User: What chemical problem does this site on a RidA family protein from the Terrabacteria group pose for an 87-residue minibinder?

Target: MKECIGQKPRVPYSAAVKAGGFIFVSGQLPTDANGAVQGGIREQTALCLDKVKAILEEAGSSMDKVVKTTVYITDKADFAAMNEVYVQYFPENRPSRACVVAGLVIDAKIEIEAVALQ

Starting binder: SRSFDFADDPELRARYKLFNSRRRPAGKGFSAEIRRIAAMPDGEEALRALSALLSSSAQASIPMSLLFYLAGRLGRSGVERVLERMR

Computed backbone of the complex, before any changes:
């Protein structure tokens, strides 16, 4: 059974999908309420992870139920600073992770997607 | 050697965790207001709007990204003012 969360008519994806005992959270970009990207890698990492957190909480889950993250950064020099923020969200029983350098579809330093237990 | 960075301040991080430890997860309306506040260009205006929001919606947790926003606009004191007022 598949349940789509946060589906909107004008975007071709859901914020998250519940299926098979998991919640799959779409990649979060660090855009503010006006669609702007502000700050450096630390601010952008925090915003992406807070968006993941909010989506999980709306779905009845939580950050401590995350089992997998994928982190896309645009510059490998940002890896250490990203980690300094990231660990604040996963202090114990940390999820598995891939972190790769990739281009993003907007002018941002980072995108994060996650998979959590329901 | 570096300018103020909330992520590198273990005392402020501990105060943030304590601040949120007695608060419930934010609902959609509260979260939407936080996002609007964190998009304001003026940090003092944002802090006034946040204080008003927290007075009317006490007990909701705040996201760490809000503290990064305040630190960028107002420095360490902006973060301290939120955490002290909303203990």

Model: The site is mostly helical and rich in charge. The target's Ala46, Leu47, Val85 and Tyr89 offer nonpolar surface among acids such as Glu43, Asp50 and Glu84 and bases such as Arg42 and Lys51. A binder has to cover that surface while accommodating charged groups that are costly to take out of water. All structures and outcomes here are computed, not measured.

User: With the starting binder as parent, if proline 25 to lysine were the only difference, would binding remain the same?

Model: Yes, it is predicted to stay about the same. The binder's Pro25, in a loop, only grazes the target's Glu57. Lysine rests against that glutamate but forms no salt bridge, and the closer contact seems to add little. The parent stays.

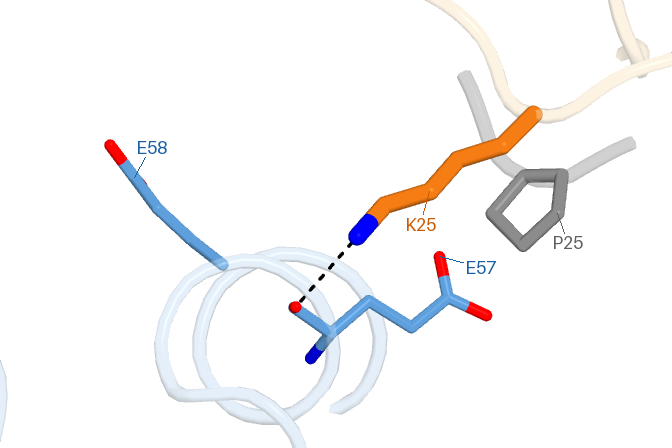
Proline 25 to lysine near the target's Glu57 and Glu58, with the old side chain gray, the new one orange and target residues blue. Each close-up shows one of several predicted models, with close polar atoms joined by dashes; the discussion ignores those that don't recur across predictions.

User: Rank phenylalanine 68 to arginine against the parent: which binds more strongly?

Model: The parent, by a large predicted margin. Phe68, on the binder's fourth helix, lies against the target's Arg42, Glu43, Ala46 and Val85. The variant cannot be placed reliably, so its contacts are unknown. Plausibly, a charged group is a poor cover for alanine and valine, especially beside another arginine.

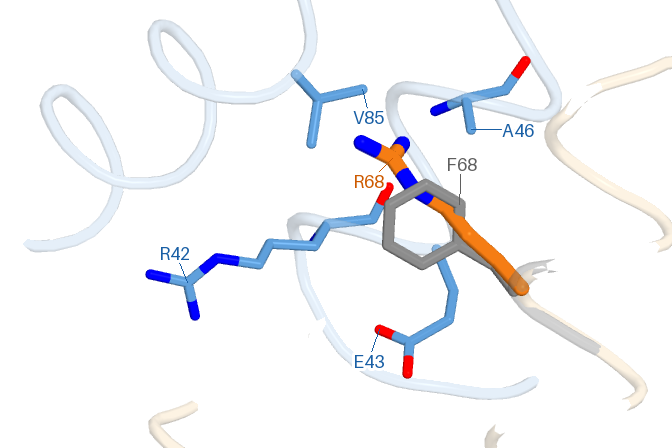
Phenylalanine 68 to arginine, laid onto the parent's pose, with the target's Arg42, Glu43, Ala46 and Val85.

User: Is phenylalanine 68 to leucine a gain-of-affinity swap?

Model: No, predicted affinity falls sharply. Again no dependable binding pose emerges. Leucine is nonpolar too, so that property alone seems insufficient. The size and flat face of the phenyl ring probably matter for spanning this patch.

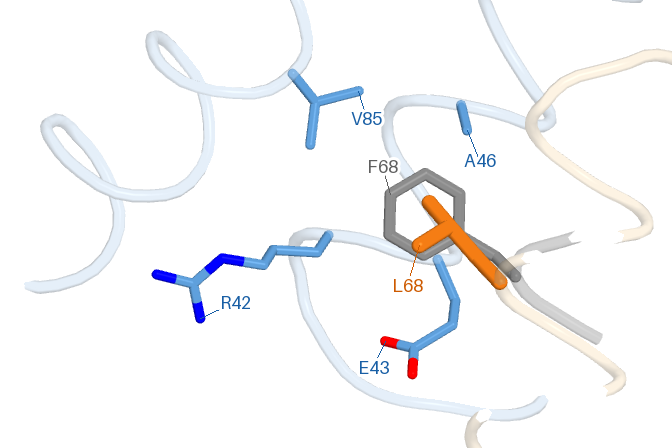
Phenylalanine 68 to leucine beside the target's Arg42, Glu43, Ala46 and Val85.

User: Is methionine 64 to histidine likely to harm binding?

Model: Yes, it is expected to be very harmful. Met64, also on the fourth helix, nestles against the target's Gln88 and Tyr89 while its backbone hydrogen-bonds to Asp50. With histidine, the binder's placement becomes uncertain. A rigid, polar ring may be unable to fill the space that a flexible, nonpolar chain occupies.

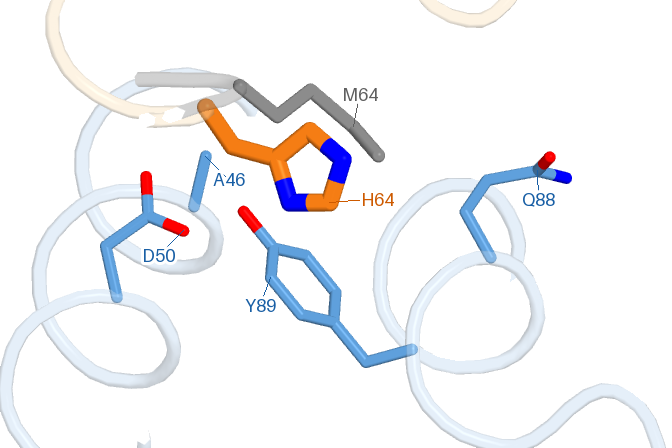
Methionine 64 to histidine, laid onto the parent's pose, with the target's Ala46, Asp50, Gln88 and Tyr89.

User: Would alanine 7 to leucine be a step backward?

Model: No, it is a predicted step forward. From a binder loop, Ala7 scarcely reaches the target's Val85, whereas leucine meets Val85, Arg42, Glu84 and Gln88. It likely helps by covering the valine and the carbon portions of its polar neighbours. The binder's Asp5 and Asp8 also escape their proximity to Glu84, and Asp8 pairs with Arg42, though its Arg13 loses a hydrogen bond to Gln88. This variant becomes the parent.

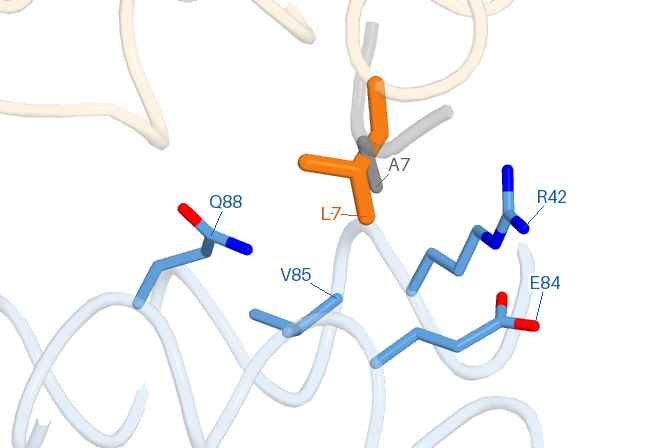
Alanine 7 to leucine among the target's Arg42, Glu84, Val85 and Gln88.

User: If aspartate 5 to asparagine were the only change to this new parent, would binding hold steady?

Model: No, it is predicted to increase. The binder's Asp5, in the same loop, forms a salt bridge with the target's Arg42. Asparagine still touches Arg42 but trades that bridge for a hydrogen bond to Glu84, and the binder's Asp8 loses its own bridge to Arg42. A neutral amide, which can donate hydrogen bonds, may suit a spot near both a base and an acid. Asn5 is carried forward.

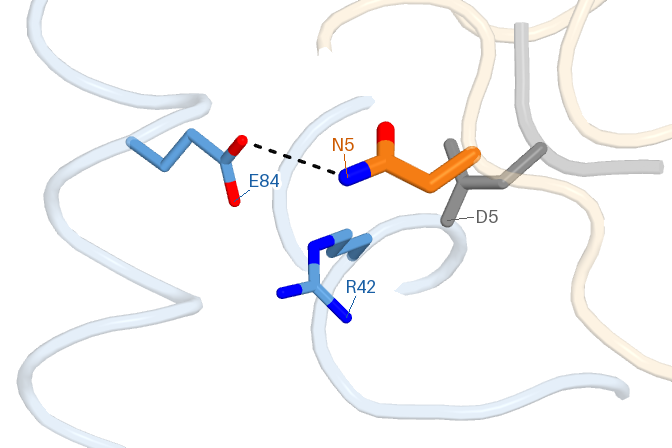
Aspartate 5 to asparagine near the target's Arg42 and Glu84.

User: Which binds more strongly, serine 65 to glycine or the parent?

Model: The parent is far stronger in the prediction. Ser65, on the binder's fourth helix, touches the target's Ala46 and Leu47 and hydrogen-bonds to Asp50 through both backbone and side chain. Glycine keeps only the backbone bond. Losing the hydroxyl and the close fit probably explains the drop, and glycine may also loosen the helix.

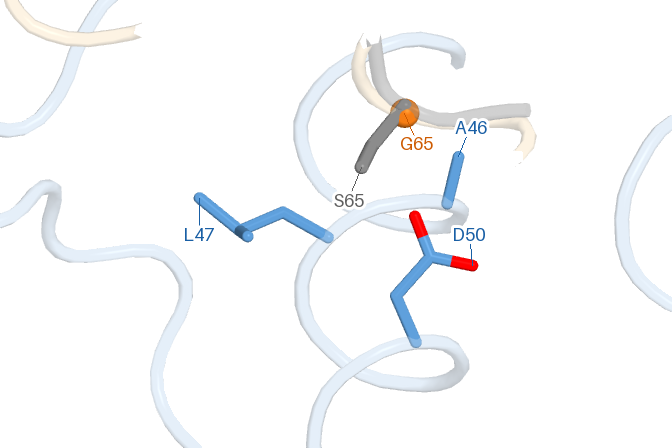
Serine 65 to glycine beside the target's Ala46, Leu47 and Asp50.

User: Does arginine 13 to methionine gain affinity?

Model: Yes, modelled affinity improves. Arg13, on the binder's first helix, now only brushes the target's Gln88, while methionine settles against it. Nothing else changes noticeably, so an uncharged chain seems a better neighbour here than an arginine without its hydrogen bond. Met13 joins the parent.

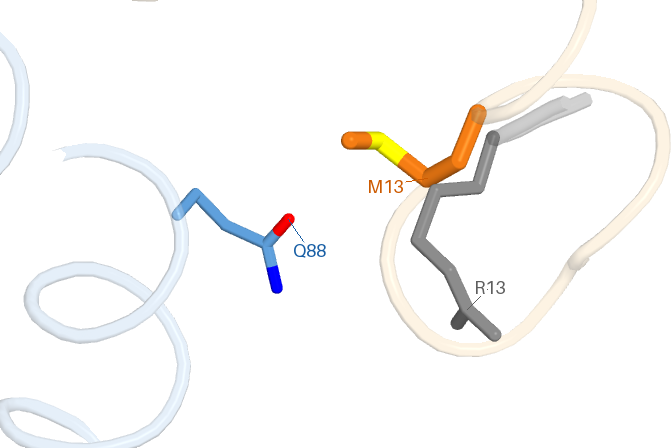
Arginine 13 to methionine next to the target's Gln88.

User: Is alanine 26 to glycine likely to hurt?

Model: No, the prediction is neutral. The binder's Ala26, in a loop, has only glancing contact with the target's Glu57. Glycine has no lasting contact, while neighbouring Pro25 leans onto Glu57. The methyl group appears dispensable, and the parent is unchanged.

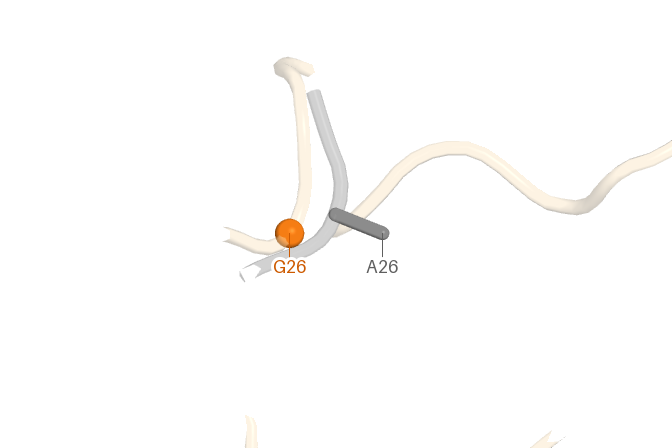
Alanine 26 to glycine, with no target residue close enough to be drawn.

User: Would serine 3 to valine set the binder back?

Model: No, in the prediction it is more like standing still. Ser3, in the binder's opening loop, hydrogen-bonds to the target's Glu43, and valine makes no persistent contact. Water may replace such a bond at little cost near the chain's end. The parent keeps serine.

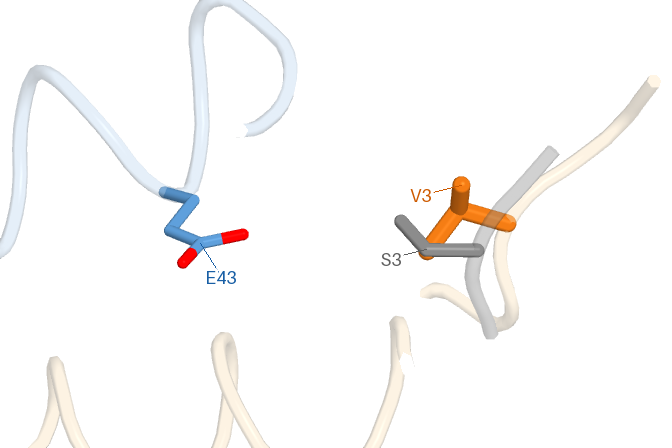
Serine 3 to valine near the target's Glu43.

User: If leucine 7 to glutamate were the only difference, would binding be unchanged?

Model: No, it is predicted to decrease greatly. The binder's Leu7 sits against the target's Glu84, Val85 and Gln88. Glutamate gains a salt bridge to Arg42, but leaves Val85 and brings negative charge close to Glu84. The binder's Phe68 also loses contact with Arg42 and Glu43. Repulsion and lost nonpolar cover apparently outweigh both that bridge and a new one between the binder's Arg73 and the target's Glu43.

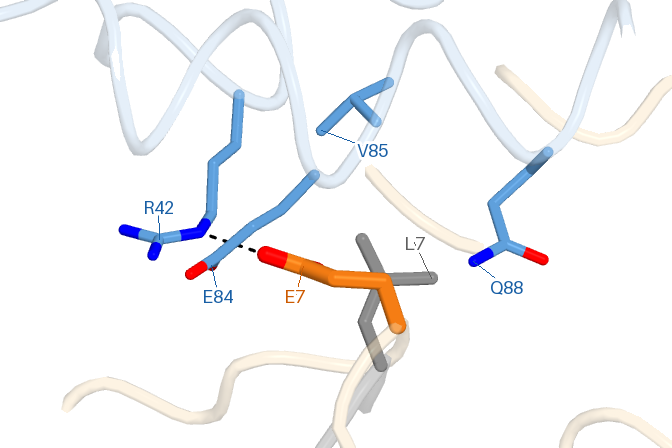
Leucine 7 to glutamate among the target's Arg42, Glu84, Val85 and Gln88.

User: How does leucine 7 to methionine rank against the parent?

Model: They look equivalent in predicted binding. Methionine meets the same target residues, Glu84, Val85 and Gln88, although the binder's Asn5 slips from Arg42 and its Arg73 loses a hydrogen bond to Gln38. The position seems to need nonpolar bulk more than one exact shape. Leucine stays.

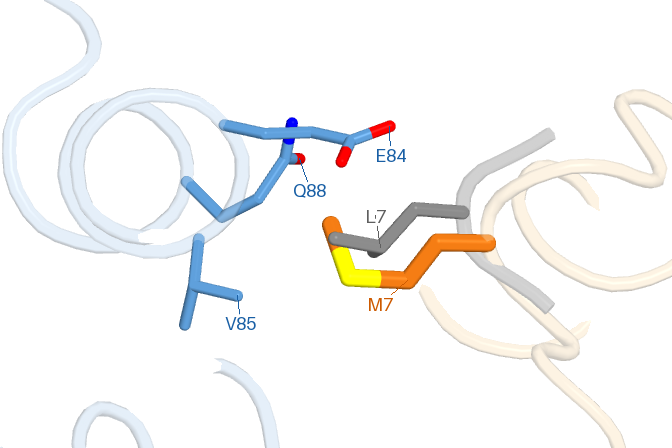
Leucine 7 to methionine against the target's Glu84, Val85 and Gln88.

User: Is arginine 35 to methionine a gain-of-affinity swap?

Model: Yes, computed affinity rises. Arg35, on the binder's second helix, hardly meets the target's Ala33. Methionine lies along Asp32, Ala33 and Lys51, and a hydrogen bond links its backbone to that of Ala33. The backbones of the binder's Ala26 and Ala38 also gain bonds to Glu57 and Gln38 respectively, while its Ala39 loses one to Asn34. Removing a positive charge near Lys51 may allow this closer approach. This variant is the new parent.

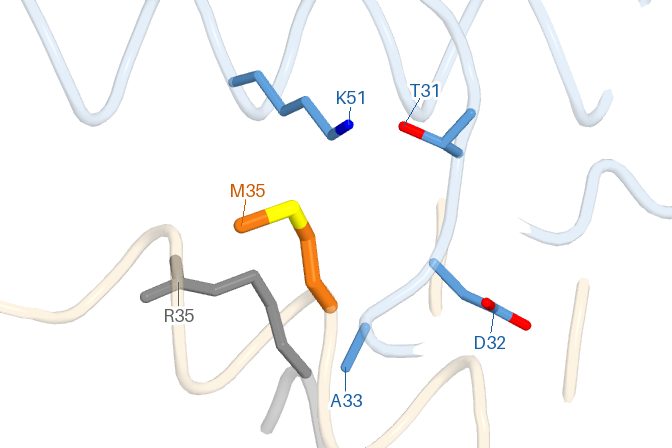
Arginine 35 to methionine beside the target's Thr31, Asp32, Ala33 and Lys51.

User: Is asparagine 5 to serine likely to be harmful?

Model: Yes, predicted binding is weaker. In this parent, the binder's Asn5 only skims the target's Arg42 and Glu84. The shorter serine holds neither, and the binder's Phe68 loses touch with Arg42. Asparagine may help keep this corner arranged, though such faint contacts do not fully explain the loss.

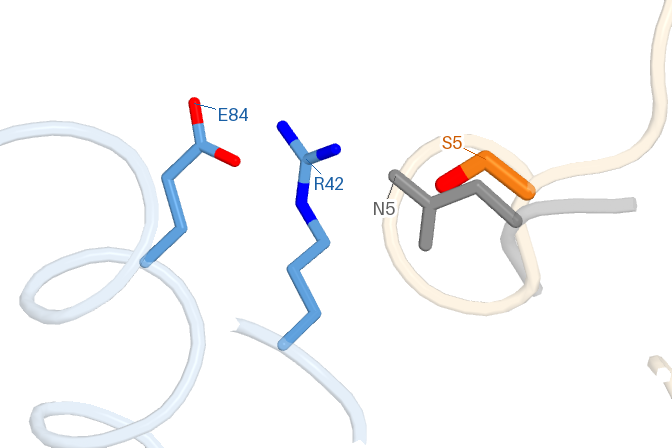
Asparagine 5 to serine near the target's Arg42 and Glu84.

User: Would proline 63 to asparagine be a step backward?

Model: Yes, modelled binding worsens greatly. Pro63, just before the binder's fourth helix, makes little contact with the target's Asp50. Asparagine presses against it and hydrogen-bonds to Lys53, yet the binder's Met35 loses its Asp32 contact and its backbone bond to Ala33, and Ala26 loses its bond to Glu57. Proline's rigidity may hold the binder in a shape that supports those distant contacts.

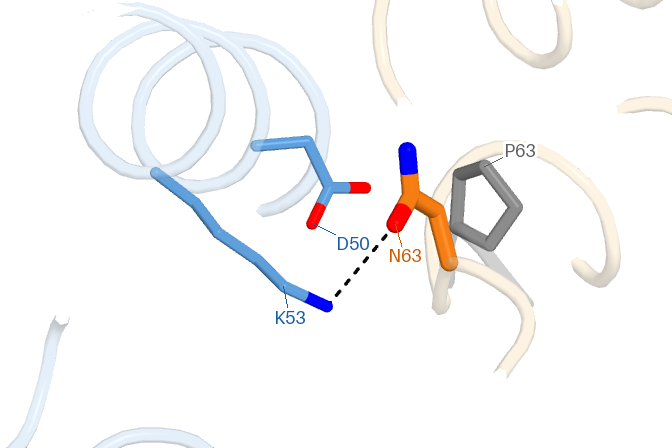
Proline 63 to asparagine near the target's Asp50 and Lys53.

User: If phenylalanine 68 to tyrosine were the only difference, would binding remain the same?

Model: No, a large decrease is predicted. Tyrosine touches the same target residues, Arg42, Glu43, Ala46 and Val85, so local contacts do not explain it. Elsewhere, the binder's Met35 leaves Ala33 for Leu47, and its Ala26 loses the bond to Glu57. The added hydroxyl may be costly to bury, or may nudge the binder out of position.

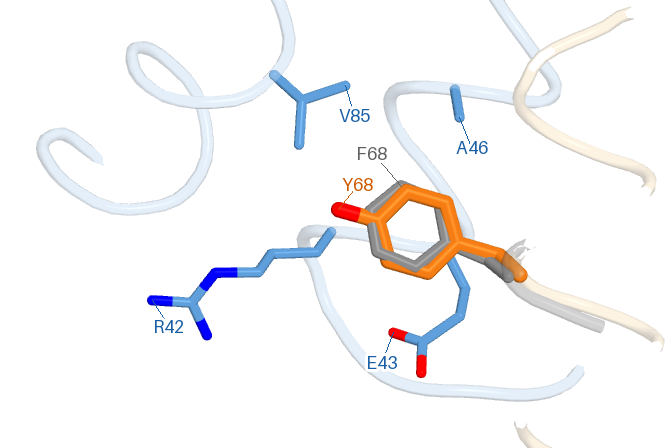
Phenylalanine 68 to tyrosine with the target's Arg42, Glu43, Ala46 and Val85.

User: Which design is best overall?

Model: The one combining aspartate 5 to asparagine, alanine 7 to leucine, arginine 13 to methionine and arginine 35 to methionine. It is predicted to bind far better than the starting design, with a confidently modelled interface.

Final binder: SRSFNFLDDPELMARYKLFNSRRRPAGKGFSAEIMRIAAMPDGEEALRALSALLSSSAQASIPMSLLFYLAGRLGRSGVERVLERMR

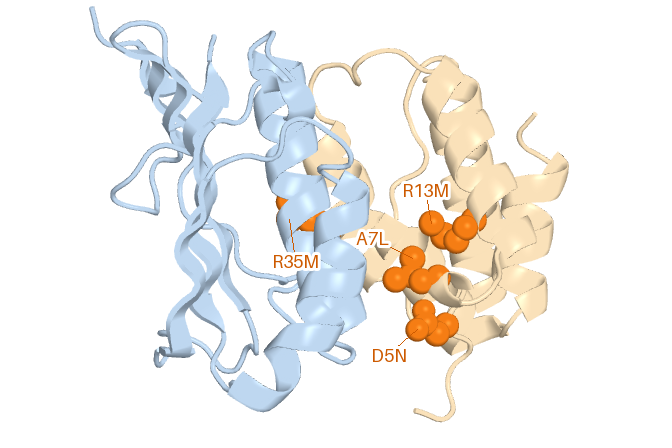
The whole final complex, with the target pale blue, the binder pale orange and side chains that differ from the start as orange spheres.

User: What does this target want from a binder?

Model: The predictions favor a closely fitted core on the binder's fourth helix: a plain phenyl ring at 68 over the target's Ala46 and Val85, flexible methionine at 64 against Gln88 and Tyr89, and serine at 65 bonding to Asp50, with proline just ahead at 63.

Around that core, they favor uncharged side chains: leucine or methionine at 7 over the target's Val85, methionine at 13 near Gln88 and at 35 along Ala33 and Lys51, and asparagine at 5 near Arg42 and Glu84. Binder positions 3, 25 and 26 tolerate the swaps tried.

They argue against acids near the target's Glu84, against shortening the binder's side chains at 5 or 65, and against even conservative swaps at 68. An extra salt bridge or hydrogen bond is no assurance of better predicted binding when it comes at the expense of fit elsewhere.